Mutations in a minibinder against cobyrinic acid A,C-diamide synthase

The target was cobyrinic acid A,C-diamide synthase from Eubacteriales, possibly a single domain of it.

Target sequence: MLFSPVQDAVLPENIGGLYLPGGYPELYAKTLSENKTMLASIRQAVQAGLPTAAECGGFLYLGRSLEDADGKVWPMADVLPGDGIRVGRLVRFGYAEMTAKADSMLFCAGETLPIHEFHHWDSTANGTAFTACKNEKMQWECGFANENFYAGFPHLYWAGTPLPGRFVRAAERYSKTKG

Starting binder: LEFFISFFIIIDKNLRRVIAVYEFPDGKVERIEFDNLTLEEIEKIFSEVAEAIQEIQLEEDEELLEEEEEEQ

Backbone model:
């Protein structure tokens, strides 16, 4: 079960969870976009309820389209409504705290967790599942979430937190409903 | 400066394996597979692989900042 979004045609069968921790798809958008069968495979799996977490570059990959470093726009997985756009400077850079508005796969309503963002791209649909706070003057909405899904610019801290257990439990639930 | 295109971490449906895949611009793909895991081991391995990836990305982000400062 060895897969790459550039080289392989589809996701493997018999998976229970998918994590897209980052990468730099904005630098390789054409290559990723040309693998239309992989984009469709990921979209179909996420729509079917595959437990999925995607951060920063992984979030951009799941959007509608992505502008590359030359300003050309390429279709992506189209799981999420936003278009990745090049800003040319750091956007909401650094450490912040993120608060969940509702229960979801990884979060309990009202829970606040540390996050980190580092990106020169932005999205036309940043999401509204969370409120992020850097300080009293810098607050914004971000991320998409449901019972099987997290995606957003924020990088999460997995080690030493409840998040890995919550993701594995979602994968366990998914495996039972599909088996 | 070229960084990885993406990577995936996959948990198999039988909840016995974690697979990490790293993809690079030169066409190299590195894969690490952990088999015969219990649920507790999957949770631990996923957490450790996720943390390792976060550390790599932080190092690459710091290199980008240093290069931008040097180009000024």

All structures and binding effects here are computed estimates and would have to be confirmed by experiment.

1. The first variant combined Lys13Glu and Leu58Lys in the binder. Lys13, in a loop, touched target Asn14, Ile15, Ser175 and Lys178; helical Leu58 grazed target His116. Basically, the pair pushed predicted binding nowhere, and the starting binder remained the working design. Glu13 kept the backbone hydrogen bond to target Asn14, which presumably made the charge reversal tolerable.

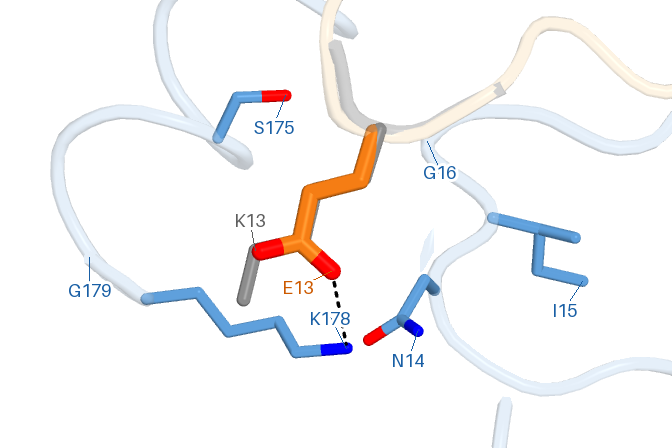
Lys13Glu near target Asn14, Ser175 and Lys178, with the old side chain gray, the new one orange and target residues blue. Only one of the repeated predictions is pictured each time, with dashes for its possible hydrogen bonds; the text follows the consensus of the predictions, so the two can differ.

2. Phe8Met was paired with Asp61Ile. Phe8, on the binder's first strand, packed against target Pro5, Leu18, Leu20 and Ile42, while Asp61 hydrogen-bonded to target Tyr24. The variant showed essentially unchanged predicted binding and was set aside. Met8 covered much of the same nonpolar patch, and Ile61 lay against target Phe93, Tyr95, His116 and Phe118, perhaps offsetting the lost hydrogen bond.

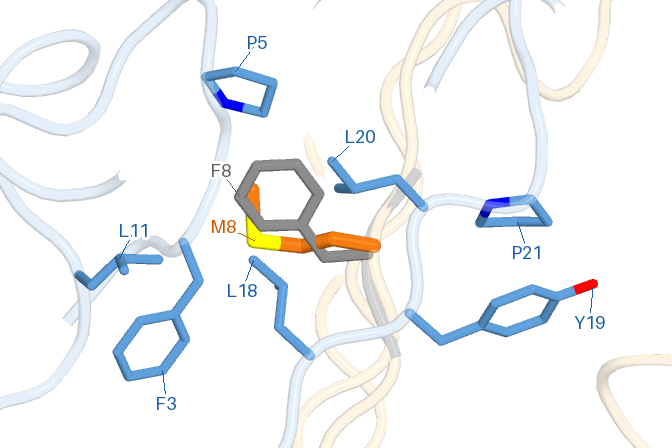
Phe8Met near target Phe3, Pro5, Leu18 and Leu20.

3. Ile5Val and Phe7Ala shortened side chains on the first strand. Ile5 touched target Val6, Tyr28 and Leu32, and Phe7 touched target Pro21. For the binder in complex with the target, this was a predicted affinity-enhancing change, and it became the working design. Val5 retained target Tyr28 and the backbone bond to Tyr24, and Ala7 still reached Pro21. Less bulk may have let the strand settle, though no new contact explained the gain.

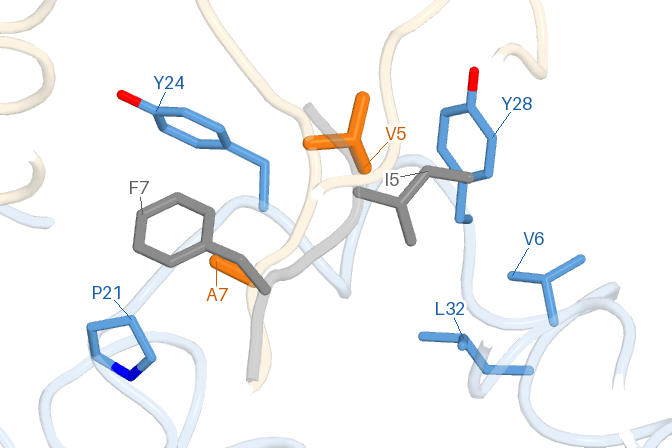
Ile5Val and Phe7Ala near target Pro21, Tyr24 and Tyr28.

4. Glu43Asp and Gln57Asn each removed a methylene from the binder's helix. Glu43 rested on target Pro164 and Gly165, and Gln57 hydrogen-bonded to the backbone of target Pro21 and Gly23. Basically, the mutations pushed predicted binding downward, and both were dropped. The shorter side chains only skimmed the target, suggesting insufficient reach at one or both positions.

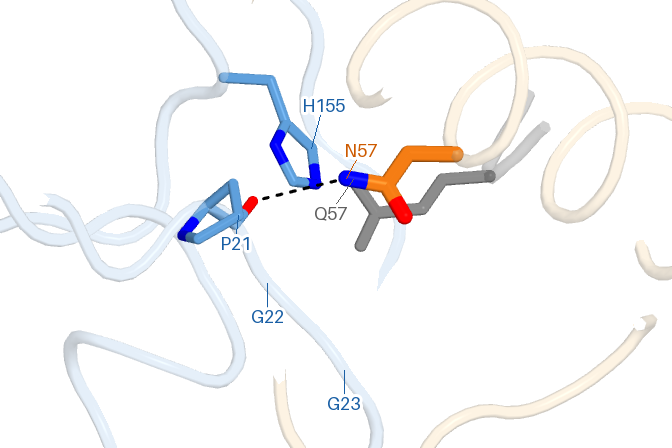
Gln57Asn near target Pro21, Gly23 and His155.

5. Next came Val21Gln with Gln57Leu. Val21, on the second strand, packed against target Phe3, and Gln57 bonded to the backbone of target Pro21 and Gly23. The variant showed about the same modelled binding and was not kept. Gln21 added a hydrogen bond to the target Phe3 backbone, and Leu57 packed against target Gly22 and Tyr24. New contacts could apparently stand in for the bonds of Gln57.

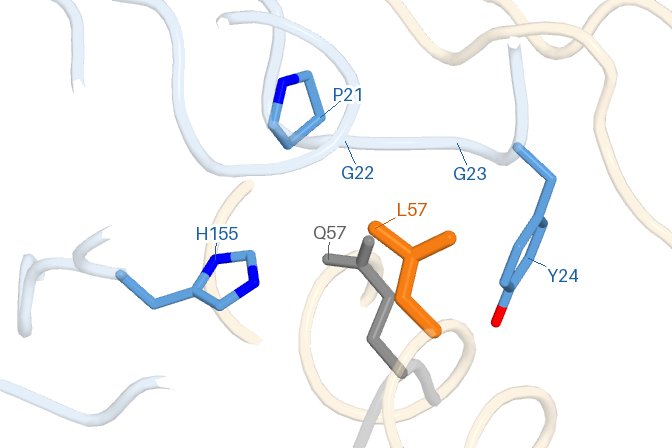
Gln57Leu near target Pro21, Gly22, Gly23 and Tyr24.

6. Phe8Ser was combined with Glu43Val. Phe8 lay among target Phe3, Pro5, Leu18, Leu20, Ile42 and Tyr61, and Glu43 on target Pro164 and Gly165. In the modelled complex this was an affinity-enhancing change, and both mutations entered the working design. Val43 also reached target Val168, plausibly suiting that nonpolar helix face better than a carboxylate. Ser8 kept only target Phe3, so the large ring seemed dispensable, although the mutations' separate effects were unknown.

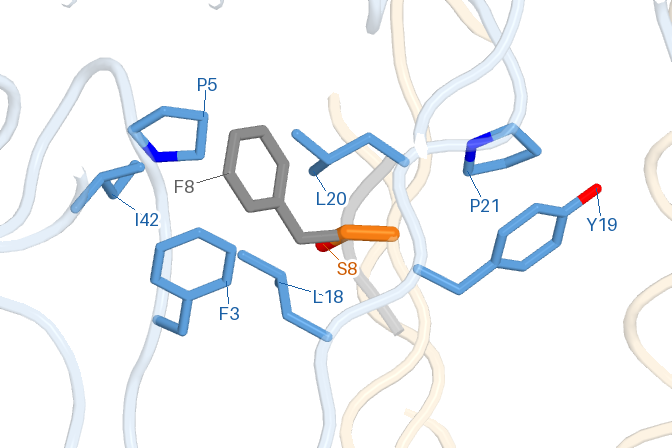
Phe8Ser near target Phe3, Pro5, Leu18, Leu20 and Ile42.

7. This variant carried Ile11Leu and Leu39Val. Ile11 paired its backbone with target Gly16 and Gly17 and packed against Phe167; Leu39 touched target Val168. Basically, predicted binding went nowhere, and the working design stood. Leu11 preserved the pairing and packing, probably because it matched isoleucine in size and character. Val39 largely withdrew from the target.

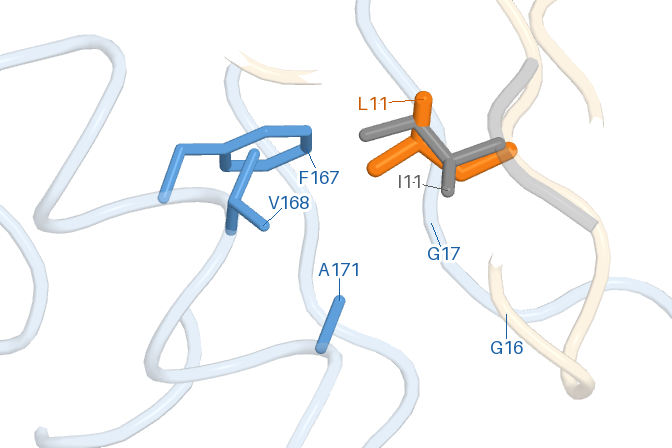
Ile11Leu near target Gly16, Gly17 and Phe167.

8. Glu33Arg and Glu51Lys reversed charges on the binder. Glu33, on the third strand, had no persistent target contact, and helical Glu51 touched target Ala159. The variant showed unchanged computed binding and was left behind. Arg33 stayed clear of the target and Lys51 still touched Ala159. Neither site had a charged contact partner, which likely explained the indifference.

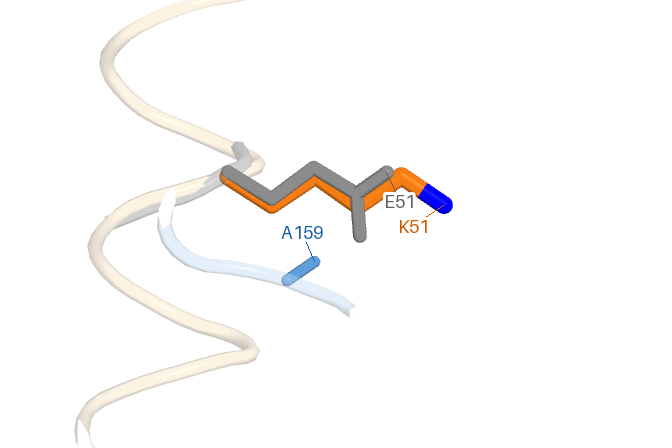
Glu51Lys beside target Ala159.

9. Ile11Leu returned, now with Lys13Leu. Ile11 sat against target Gly16, Gly17 and Phe167, and Lys13 against target Asn14, Gly16, Tyr174 and Ser175. For the complex, the change was predicted to be affinity-neutral, and it was not adopted. Leu11 kept its backbone pairing and reached target Val168. Leu13 lost the backbone bond to target Asn14 and moved onto Ala171, while binder Leu15 left that residue, so the loop seemed merely to have traded contacts.

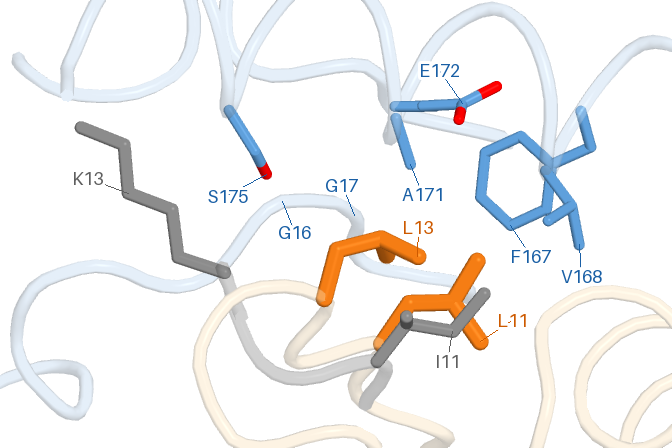
Lys13Leu and Ile11Leu near target Gly17, Phe167, Val168 and Ala171.

10. Ala7Leu and Ile10Lys both fell on the first strand. Ala7 now only brushed target Leu20 and Pro21, whereas Ile10 packed against target Phe3, Pro12 and Ile15. Basically, the pair pushed predicted binding downward and was rejected. The binder shifted: Leu7 replaced Ile9 as the backbone partner of target Tyr19, and Lys10 lay by target Asn14. A charge facing a nonpolar patch, extra bulk at position 7, or both may have forced the strand out of register.

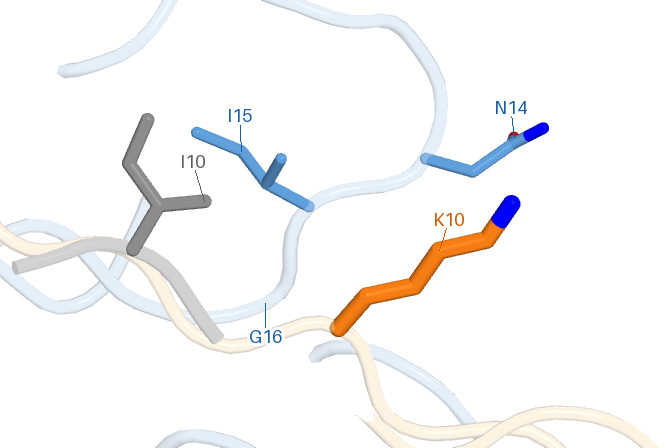
Ile10Lys near target Asn14, Ile15 and Gly16.

11. Ile11Thr was tested with Asp12Glu. Ile11 held target Gly16, Gly17 and Phe167, while Asp12 lightly touched target Met1, Asn14, Ile15 and Gly16. The variant showed far poorer predicted binding and was discarded. The pose moved, Thr11 lost the backbone pairing, Glu12 found no lasting contact, and even distant Val5 let go of target Tyr24. Threonine may have been too small and polar to anchor the strand, though Glu12 could have contributed.

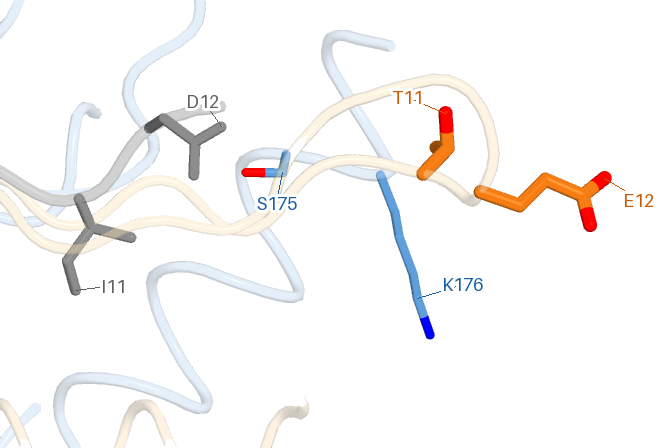
Ile11Thr and Asp12Glu with target Ser175 and Lys176.

12. Val5Glu accompanied Leu15Ile. Val5 packed against target Tyr28, and Leu15, in the loop, against target Ala171, Glu172 and Ser175. In the complex, this was computed to be an affinity-neutral change, so the working design stayed. Glu5 kept target Tyr28 and the backbone bond to Tyr24, suggesting that the main chain mattered most there. Ile15 retained target Ala171 and Glu172.

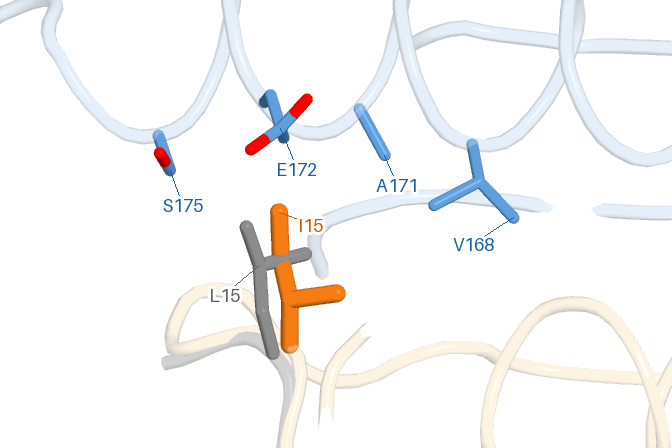
Leu15Ile near target Ala171, Glu172 and Ser175.

13. Asn14Leu and Ser47Met made the binder more hydrophobic. Its Asn14 grazed the target's own Asn14, and helical Ser47 touched target Pro164. Basically, the mutations left predicted binding where it was, and neither was retained. Leu14 made no stable contact. Met47 added target Ala159, but that small surface probably had little to offer.

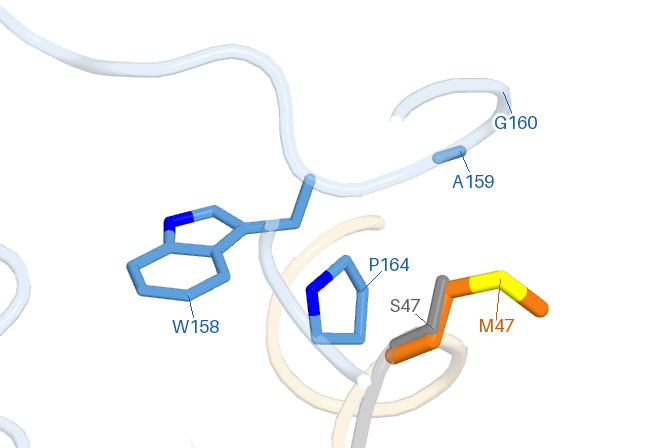
Ser47Met near target Ala159 and Pro164.

14. Ile11Tyr and Ser47Tyr introduced aromatic rings. Ile11 lay against target Gly16, Gly17 and Phe167, and Ser47 against target Pro164. The variant showed much poorer modelled binding and was dropped. In a displaced pose, Tyr11 gave up the backbone pairing for target Glu172 and Ser175, and Tyr47 left Pro164 for Ala159. Position 11 had tolerated leucine and position 47 methionine, so one or both rigid rings were probably too large.

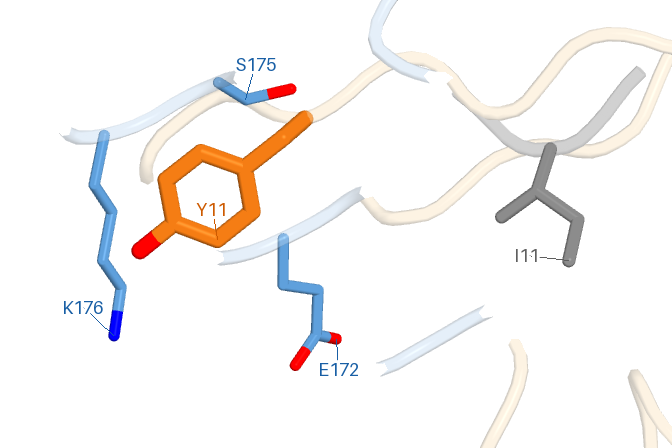
Ile11Tyr with target Glu172, Ser175 and Lys176.

15. Phe4Val and Ser6Met altered the start of the first strand and the loop before it. Phe4 only skimmed target Tyr24, and Ser6 target Gly23. For the bound complex, this was a predicted affinity-enhancing change, and it became the working design. Val4 formed a backbone bond to target Tyr24, and Met6 nestled among target Pro5, Leu20, Pro25, Leu32 and Tyr61. The flexible methionine took over part of the surface vacated by Phe8, and this burial and the added pairing may both have helped.

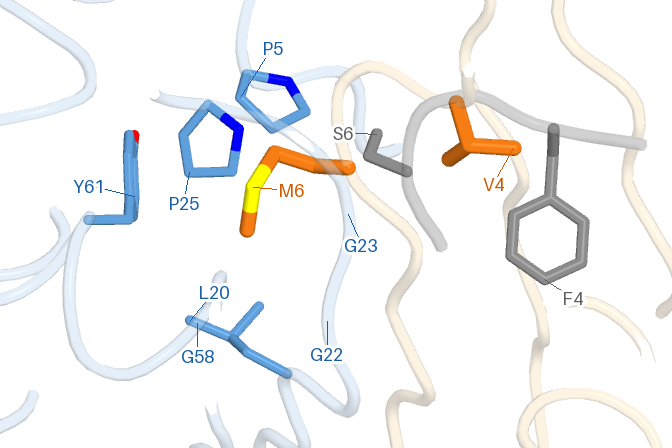
Ser6Met and Phe4Val near target Pro5, Leu20, Pro25 and Tyr61.

16. Lys13Leu was paired with Gln54Leu. Lys13 touched target Asn14, Gly16, Tyr174 and Ser175, and Gln54 hydrogen-bonded to the backbone of target Leu156. Basically, the pair moved predicted binding neither way and was not kept. Leu13 again took over from binder Leu15, lying on target Ala171, Glu172 and Ser175. Leu54 swapped its hydrogen bond for packing against target His155 and Tyr157, seemingly an even exchange.

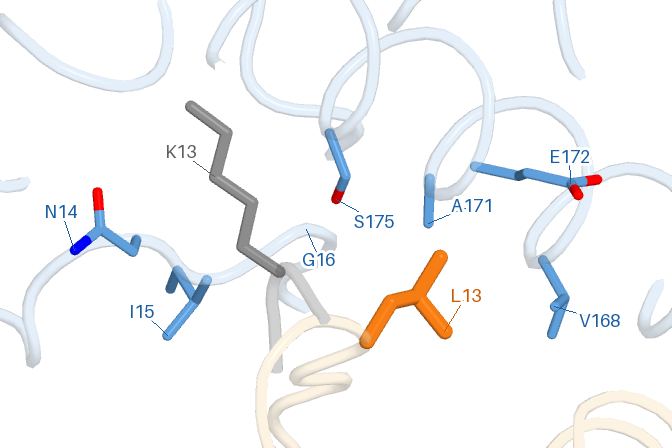
Lys13Leu near target Asn14, Ala171, Glu172 and Ser175.

17. This variant contained Phe3Leu and Glu23Phe. Binder Phe3 packed against target Tyr24 and Leu27, and Glu23, on the second strand, hydrogen-bonded to target Ser4 and the Val6 backbone. The variant showed poorer predicted binding and was rejected. Leu3 kept only target Tyr24, while Phe23 lay against target Phe3, Ser4 and Pro5 without hydrogen bonding. Either the reduced packing at position 3 or the missing polar bonds could have been responsible.

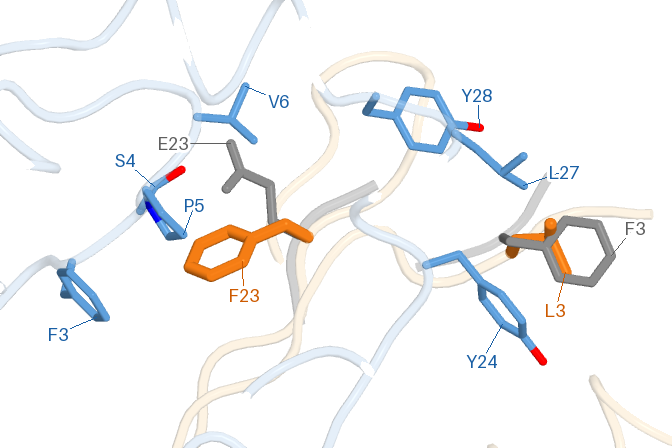
Glu23Phe and Phe3Leu near target Ser4, Val6, Tyr24 and Leu27.

18. Lys13Pro was combined with Arg17Thr. Lys13 shared a backbone bond with target Asn14, and Arg17, on the second strand, brushed target Met1. For the complex, this was predicted to be a strongly affinity-reducing change, and it was discarded. Pro13 lay on target Ala171, Glu172 and Ser175, and Thr17 lost touch with the target. Leu13 had rearranged similarly without penalty, so the contacts did not explain the drop. Proline may have strained the loop, or Thr17 may have disturbed the fold.

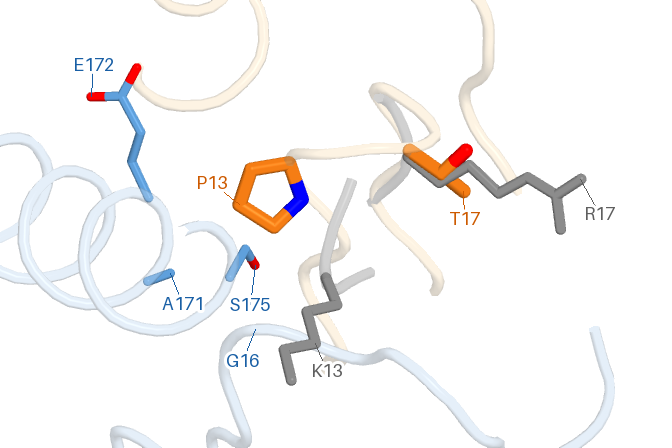
Lys13Pro and Arg17Thr with target Gly16, Ala171, Glu172 and Ser175.

The best design was variant 15, carrying Phe4Val, Ile5Val, Ser6Met, Phe7Ala, Phe8Ser and Glu43Val. Its interface was confidently modelled, and its predicted binding was far better than that of the starting binder.

Final sequence: LEFVVMASIIIDKNLRRVIAVYEFPDGKVERIEFDNLTLEEIVKIFSEVAEAIQEIQLEEDEELLEEEEEEQ

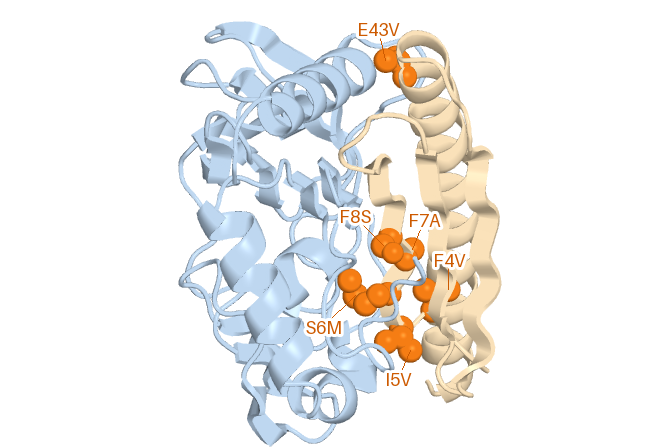
The final complex, with the target pale blue, the binder pale orange and side chains that differ from the start as orange spheres.

The predictions favored a binder strand paired backbone to backbone with the target: Val4 and Val5 with target Tyr24, Ala7 with Gly22, Ile9 with Tyr19, and Ile11 with Gly16 and Gly17. Along it they favored compact side chains at positions 4, 5, 7 and 8, methionine at 6 in the pocket by target Leu20 and Tyr61, isoleucine at 10, and isoleucine or leucine at 11 against target Phe167. On the binder's helix, nonpolar Val43 suited target Pro164 and Val168, beside Phe46, which packed against target Tyr19, Trp158 and Phe167 but was never varied. Binder Phe3 and the hydrogen-bonding Glu23 appeared worth keeping, whereas positions 13, 33 and 51 tolerated charge reversal.

Because mutations came in pairs, the cautions apply to combinations. The predictions disfavored variants with lysine at 10 and leucine at 7, threonine or tyrosine at 11, proline at 13, or shortened polar side chains at 43 and 57. Above all, they favored keeping the first strand in register with the target.